# Mutating a minibinder against a bacterial PIN domain protein

The target was a putative bacterial nuclease with a PIN domain, possibly part of a toxin-antitoxin system.

Target sequence: MKLLLDQNLSRRLLPVLEEAFPGSRHVVQLGMEQASDIAIWEYAAANDFVIATRDRDFLERSVLLGHPPKILQIRLGNCGVQAVADLLLRHRVVLGEFGVDPDKAYLLLP

Starting binder, 77 residues: GKWFIIDLEINGNKMWMVLDEKELKGPDGRLKSPEEVAEEILKELAKLFKKSLNKEQLKELYKVLVKKIKKILKEYQ

Computed backbone of the complex, before any changes:
């Protein structure tokens, strides 16, 4: 499973996630830091990314449109890069299962 | 620590929510009731799906959550 990190998550996550989530990218690396939610959505669907975000806008879009792309909604509030990294690594197995599940559109973590 | 998967459906979209064991206990370390846990989860879902869930849907979702949390608490003990 590869993650497309939205602007509300730090690109500093990428080195920590390289082994567990190979091929993960951040919207800044793609020149999409100013892109619309529609553009990010379409890119993620076309390139087999799961969108990782703290913003509920992608969840609402998923309710209307379904998947792909799948959405990983991070529910942690004010926390550092390490806390998010630890959360993702701790749940690596269930995230892997989520990524390949044919029916699940989004996962709320925690 | 322990965690649990809650399998839910929002407007026909199937989804997972991870529930950490810390969410099952109050500040005193005692287990919350299924209703307390379900209410806390429902408040979060109402915020996340503000445009997608009306009051009637939230009432139905609460009933589903209470049932699922009862099962989790039984297994946790």
């Amino acid at each position: 499973m590869k993650l497309l990190l939205d602007q509300n998550l730090s690109r500093r996550l990428l080195p920590v996630l390289e082994e567990a989530f190979p091929g993960s990218r951040h919207v800044v690396q793609l020149g999409m830091e100013q892109a619309s939610d529609i553009a990010i959505w379409e890119y993620a669907a076309a390139n087999d990314f799961v969108i990782a975000t703290r913003d509920r806008d992608f969840l609402e879009r998923s309710v209307l449109l379904g998947h792909p792309p799948k959405i990983l909604q991070i529910r942690l509030g004010n926390c550092g890069v390490q806390a998010v990294a630890d959360l993702l690594l701790r749940h690596r197995v269930v995230l892997g299962e989520f990524g390949v599940d044919p029916d699940k559109a989004y996962l709320l973590l925690p | 620590g322990k965690w649990f998967i809650i399998d839910l459906e929002i407007n026909g979209n199937k989804m997972w929510m991870v529930l950490d064991e810390k969410e099952l206990k109050g500040p005193d370390g005692r287990l919350k009731s299924p209703e307390e846990v379900a209410e806390e989860i429902l408040k979060e879902l109402a915020k996340l799906f503000k445009k997608s869930l009306n009051k009637e849907q939230l009432k139905e979702l609460y009933k589903v959550l209470v049932k699922k949390i009862k099962k989790i608490l039984k297994e946790y003990q």

The site centred on the target strand from Tyr106 to Leu109, which paired with the binder's second strand. On one side, target Leu59, Glu60 and Val63 met the binder's first helix; on the other, target His91 and Val94 met its first strand. All structures and binding effects here were computed, not measured. Each candidate was made from the best design so far, called the parent.

## Candidate 1

Arginine in place of Lys14, tyrosine in place of Trp16 and leucine in place of Val18 were worth a look, because together they greatly impaired predicted binding. Position 14 lost its backbone hydrogen bond to target Ala105, and Tyr16 missed target Val94, Glu97 and Phe98. New contacts from Leu18 apparently could not compensate.

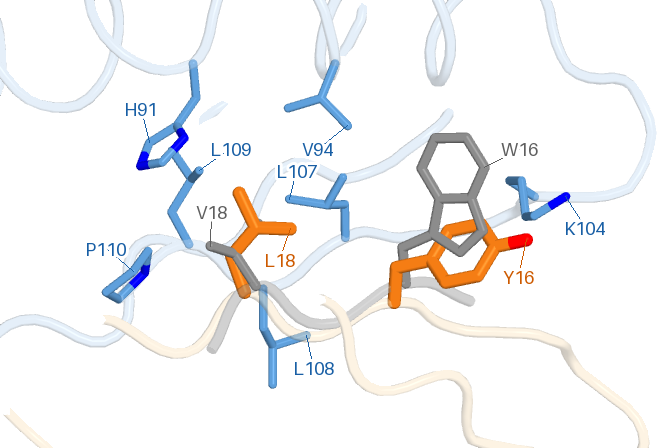
Tyrosine in place of Trp16 and leucine in place of Val18 near target Val94 and Leu107, with old side chains gray, new ones orange and target residues blue. Here and below, any dashes link polar atoms that lie close in one sampled model; only those that persist from model to model count as bonds in the text.

## Candidate 2

With valine in place of Trp16, tyrosine in place of Met17 and arginine in place of Lys50, the binder was predicted to bind about as tightly. Valine gave up much of tryptophan's packing but kept the backbone pairing, while Tyr17 gained a possibly compensating hydrogen bond to target Arg75. The parent stayed.

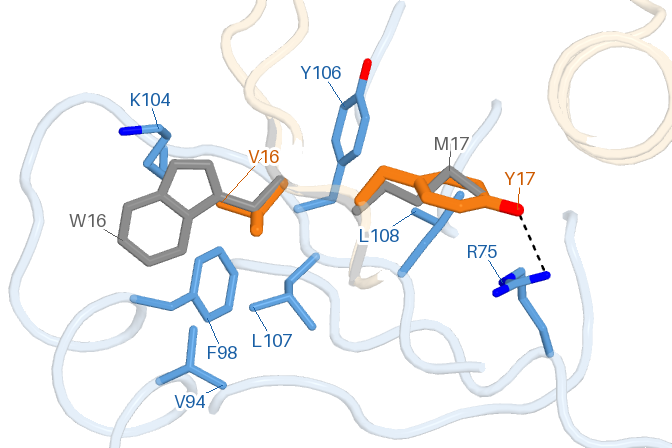
Valine in place of Trp16 and tyrosine in place of Met17, near target Arg75 and Leu107.

## Candidate 3

This mutant carried glycine in place of Asn11 and arginine in place of Asn13; predicted binding was enhanced. Asn13 had only rested against target Tyr106, whereas the longer arginine also hydrogen-bonded to the backbone of target Ser62, Val63 and Leu64. Glycine largely surrendered contact with target Val63, but may have let the loop adjust, as binder Ile10 gained a backbone hydrogen bond to target Tyr106. This became the parent.

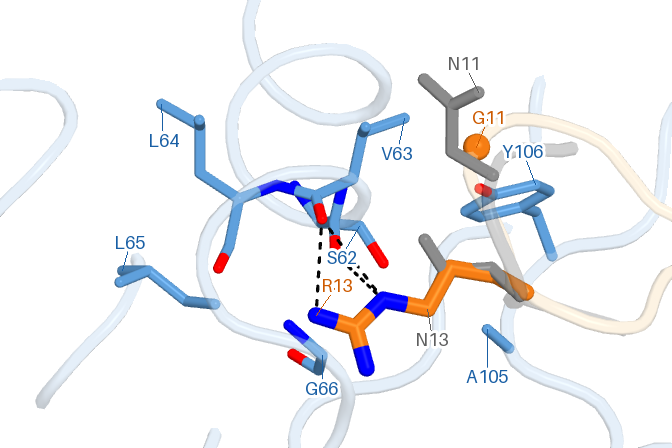
Arginine in place of Asn13 and glycine in place of Asn11, near target Ser62, Val63 and Leu64.

## Candidate 4

Glutamate in place of Asp20, valine in place of Glu44 and tyrosine in place of Lys47 together improved predicted binding. Asp20, on the second strand, had only grazed target Arg90. One carbon longer, glutamate formed a salt bridge with it and a hydrogen bond to target His91. In the helix, Tyr47 settled against target Arg56, while Val44 gave up a salt bridge to target Arg75. All three were carried forward.

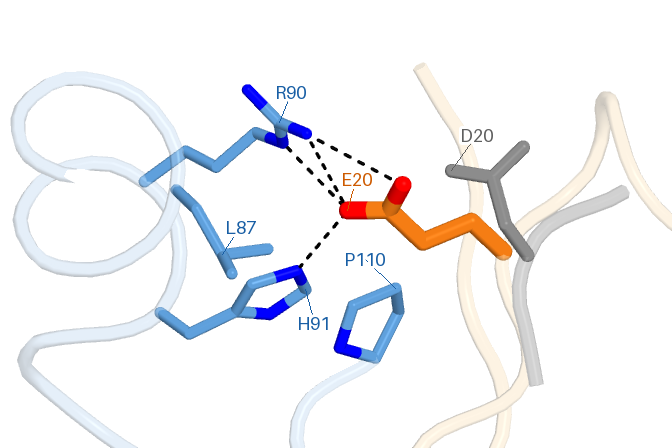
Glutamate in place of Asp20, near target Arg90 and His91.

## Candidate 5

With aspartate in place of Leu19, leucine in place of Phe49 and histidine in place of Lys50, the binder was expected to bind far less tightly. Phe49 had covered target Leu59, Val63 and Tyr106, but the mutant could not be placed reliably, so contacts could not explain the loss.

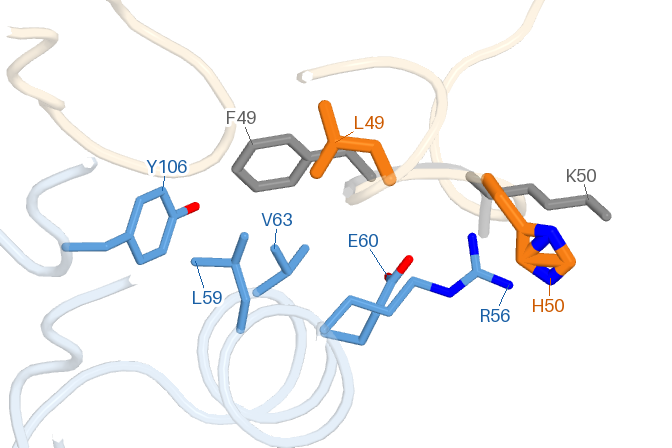
Leucine in place of Phe49 and histidine in place of Lys50, laid onto the parent's pose near target Leu59 and Glu60.

## Candidate 6

This mutant had tyrosine in place of Ile10, histidine in place of Lys14 and arginine in place of Lys51; predicted binding was sharply diminished. Arg51 kept lysine's contacts, but positions 10 and 14 lost their backbone hydrogen bonds to target Tyr106 and Ala105, respectively, suggesting that this end of the sheet had loosened.

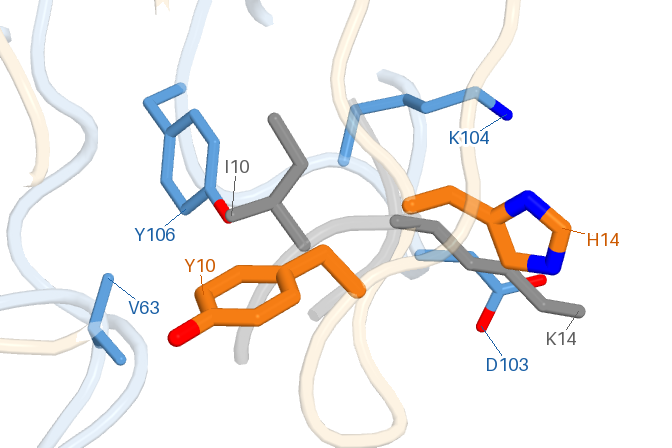
Histidine in place of Lys14 and tyrosine in place of Ile10, near target Val63 and Lys104.

## Candidate 7

Arginine in place of Lys2 and proline in place of Lys50 hardly moved predicted binding, and neither was kept. Position 2 never steadily engaged the target. Proline removed a positive charge near target Arg56 but lost a backbone hydrogen bond to target Glu60, while binder Ser52 gained one, plausibly an even trade.

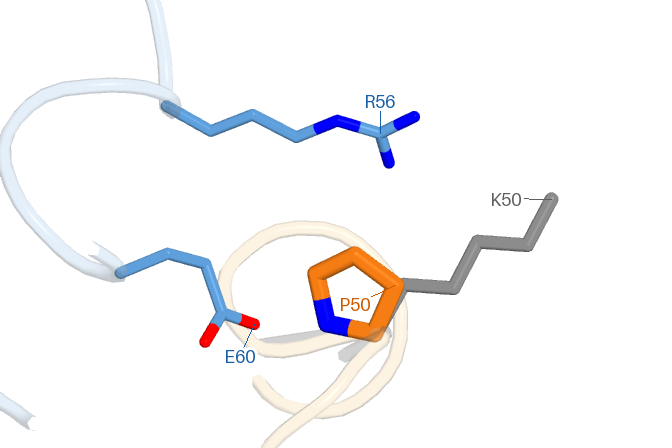
Proline in place of Lys50, near target Arg56 and Glu60.

## Candidate 8

With histidine in place of Lys14 and tryptophan in place of Met15, the modelled binder bound less tightly. Tryptophan kept methionine's partners, target Tyr106 and Leu108. Histidine lost contact with target Asp103, whose acidic side chain may prefer a flexible, positive lysine nearby.

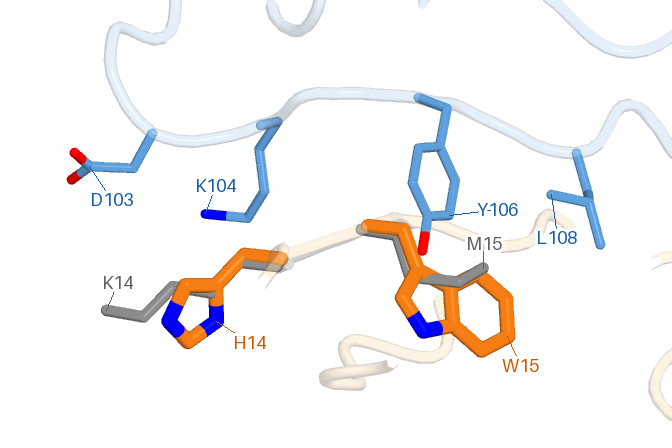
Histidine in place of Lys14 and tryptophan in place of Met15, near target Asp103 and Tyr106.

## Candidate 9

This mutant combined asparagine in place of Lys14, glutamine in place of Val18 and tyrosine in place of Phe49; predicted binding fell steeply. Gln18 hydrogen-bonded to target His91 while binder Glu20 lost its hold there, suggesting competition for one partner. Asn14 missed target Asp103, and Tyr49 kept phenylalanine's contacts.

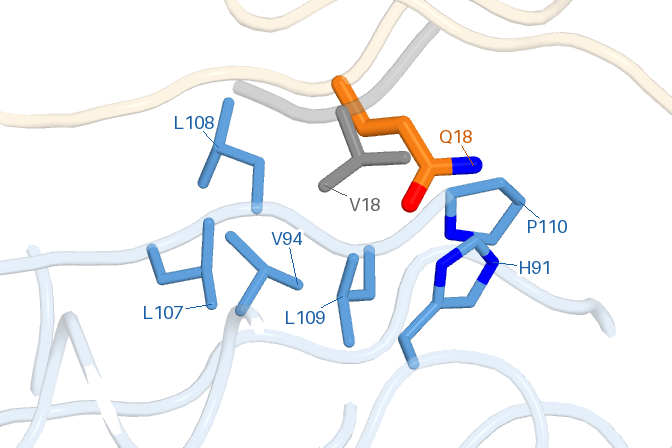
Glutamine in place of Val18, near target His91 and Leu109.

## Candidate 10

Asparagine in place of Trp3, isoleucine in place of Leu48 and threonine in place of Lys51 impaired predicted binding. Each gave something up: position 3 its contact with target Val94, position 48 its contact with target Gln73, and position 51 its backbone hydrogen bond to target Glu60. These small losses may have added up.

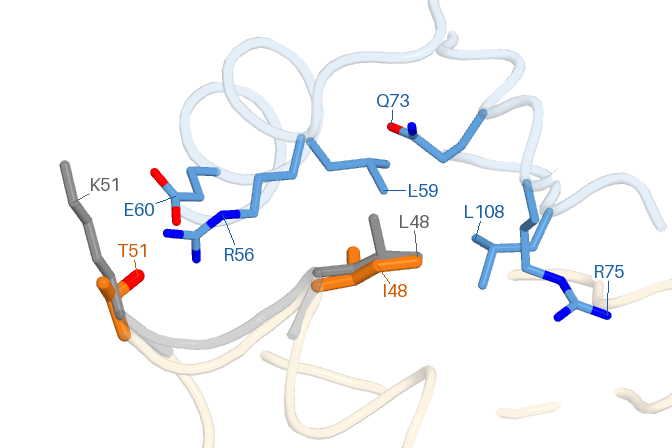
Isoleucine in place of Leu48 and threonine in place of Lys51, near target Glu60 and Gln73.

## Candidate 11

With methionine in place of Ile10, leucine in place of Gly11 and glutamate in place of Tyr47, the binder was predicted to bind much less tightly. Neither Met10 nor Leu11 held the target steadily, and the hydrogen bond from position 10 to target Tyr106 vanished. Despite its complementary charge, Glu47 only brushed target Arg56, where tyrosine had packed.

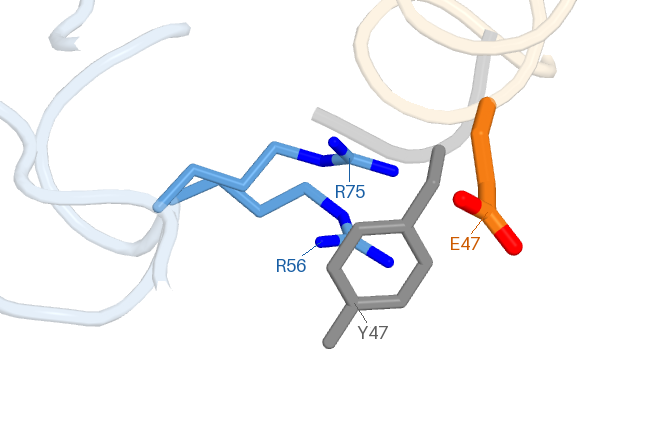
Glutamate in place of Tyr47, near target Arg56 and Arg75.

## Candidate 12

This mutant carried tryptophan in place of Arg13 and aspartate in place of Ser52; computed binding was diminished. Tryptophan packed broadly but lost arginine's hydrogen bonds to the backbone of target Val63 and Leu64. Ser52 had hydrogen-bonded to target Glu60, whereas aspartate put a probably repulsive negative charge beside it.

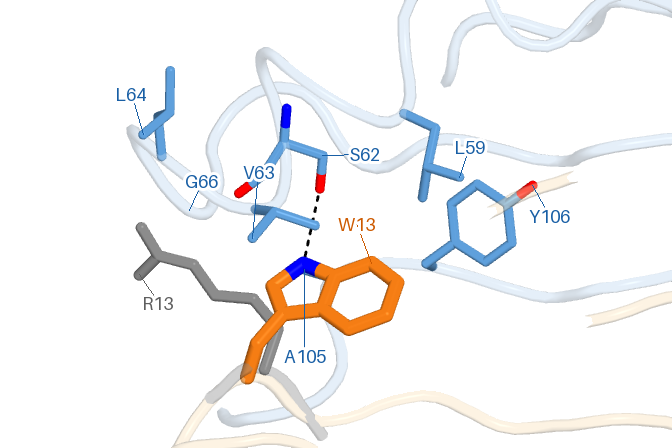
Tryptophan in place of Arg13, near target Ser62, Val63 and Tyr106.

## Candidate 13

Glutamine in place of Arg13 and leucine in place of Trp16 deserved a look, because they left predicted binding about level. Glutamine found alternative hydrogen bonds to target Ser62, His67 and Tyr106. Leucine kept the backbone pairing with target Tyr106 and Leu108, suggesting that the large ring was dispensable. The parent was retained.

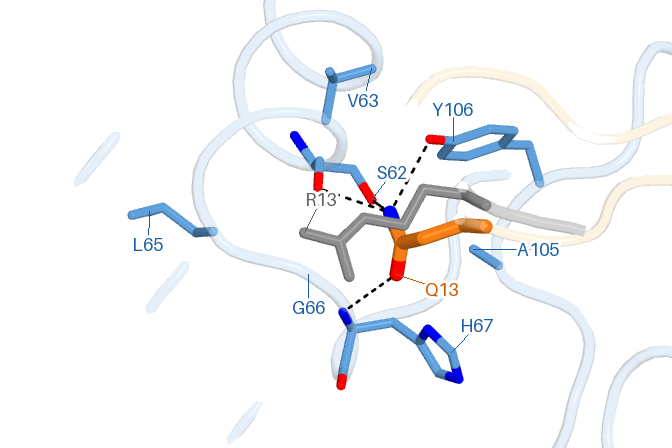
Glutamine in place of Arg13, near target Ser62, His67 and Tyr106.

## Candidate 14

With aspartate in place of Glu20 and glutamine in place of Leu48, the binder was expected to bind less tightly. Aspartate kept the salt bridge to target Arg90 but no longer reached target His91 or Pro110. Gln48 hydrogen-bonded to target Gln73 but left target Leu108, perhaps a poor exchange for hydrophobic packing.

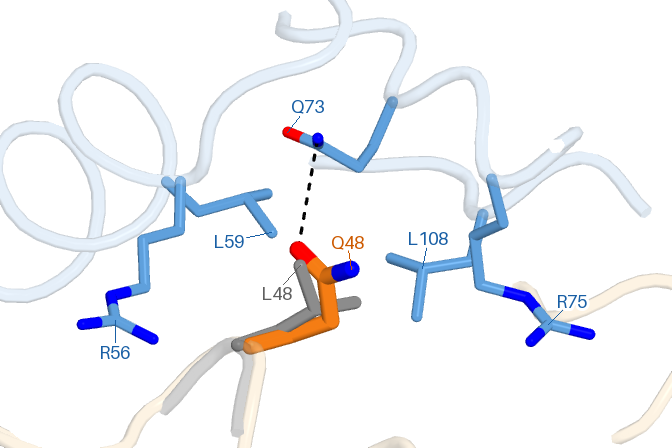
Glutamine in place of Leu48, near target Gln73 and Leu108.

## Candidate 15

This mutant had asparagine in place of Asp7, glutamine in place of Val18 and tryptophan in place of Phe49; predicted binding was greatly diminished. No reliable complex emerged, so the cause remained open, although added polarity at position 18 or bulk at 49 might have disturbed hydrophobic packing.

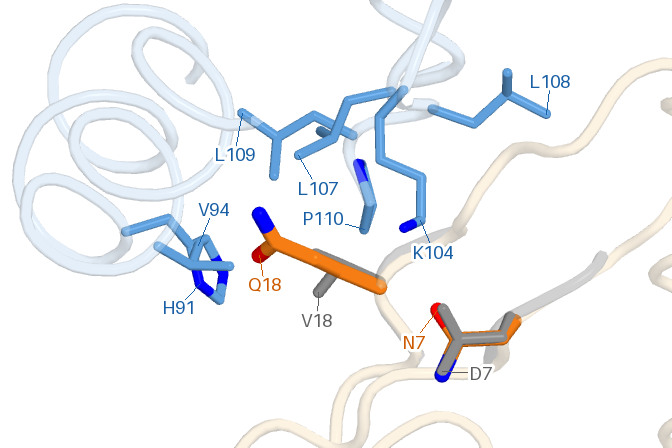
Glutamine in place of Val18 and asparagine in place of Asp7, laid onto the parent's pose near target Lys104 and Leu109.

## Candidate 16

Leucine in place of Trp16, glutamate in place of Met17 and tyrosine in place of Leu48 severely impaired predicted binding. Binder positions 15, 17 and 48 all lost their packing against target Leu108, though binder Phe49 gained some. Since Leu16 had been tolerated in candidate 13, charge or bulk beside this hydrophobic target residue seemed the likelier cause.

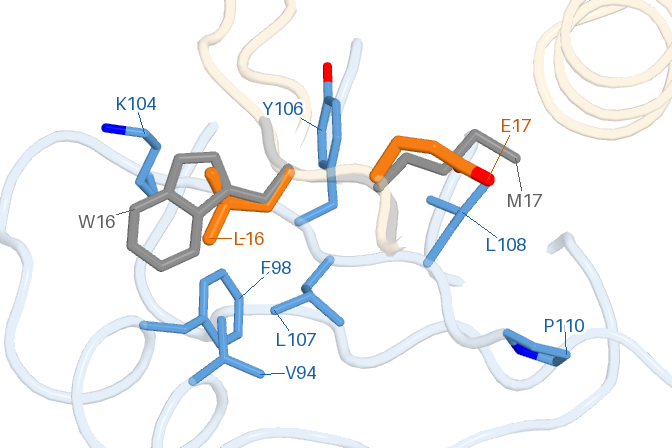
Leucine in place of Trp16 and glutamate in place of Met17, near target Leu107 and Leu108.

## Candidate 17

With glutamine in place of Arg13 and arginine in place of Tyr47, the modelled binder bound about as tightly, and the parent stayed. Glutamine again hydrogen-bonded to target Ser62, His67 and Tyr106. Arg47 scarcely met target Arg56, suggesting that tyrosine's contact there was not essential.

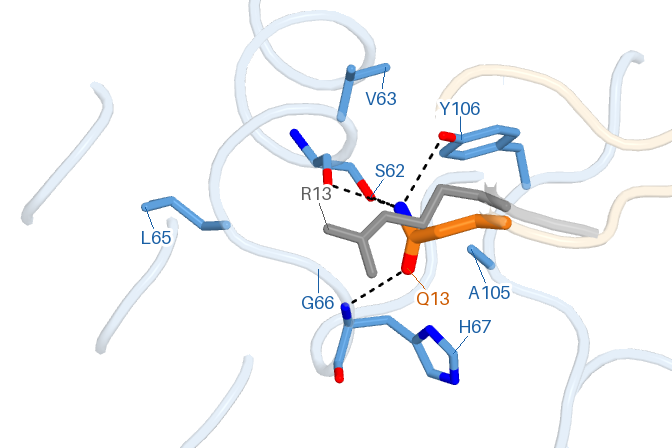
Glutamine in place of Arg13, near target Ser62 and His67.

## The best design and what this target wants

Candidate 4 was best overall, with better predicted binding than the start. It carried Gly11, Arg13, Glu20, Val44 and Tyr47.

Final sequence: GKWFIIDLEIGGRKMWMVLEEKELKGPDGRLKSPEEVAEEILKVLAYLFKKSLNKEQLKELYKVLVKKIKKILKEYQ

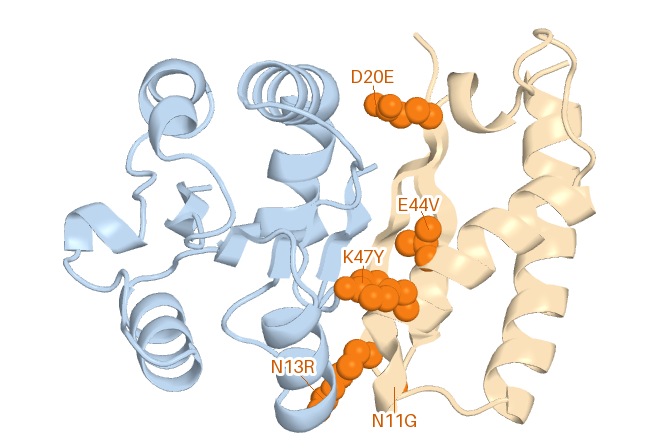
The final complex, with the target pale blue, the binder pale orange and side chains that differ from the start as orange spheres.

Because mutations always came in groups, preferences at single positions remained inferences. The predictions favored a binder strand paired through positions 14, 16 and 18 with target Ala105, Tyr106 and Leu108. They favored lysine at 14, valine at 18 and uncharged packing residues at 15 and 17, while position 16 accepted smaller hydrophobic side chains. In the binder's helix, they favored Leu48 and Phe49 over the hydrophobic patch around target Leu59.

At the edges, the predictions favored a long hydrogen-bonding side chain at binder position 13, arginine or glutamine, with glycine at 11, and glutamate at 20 to reach target Arg90 and His91. They disfavored candidates that replaced binder Lys14, Val18, Leu48 or Phe49, or that placed negative charge beside target Glu60 or Leu108.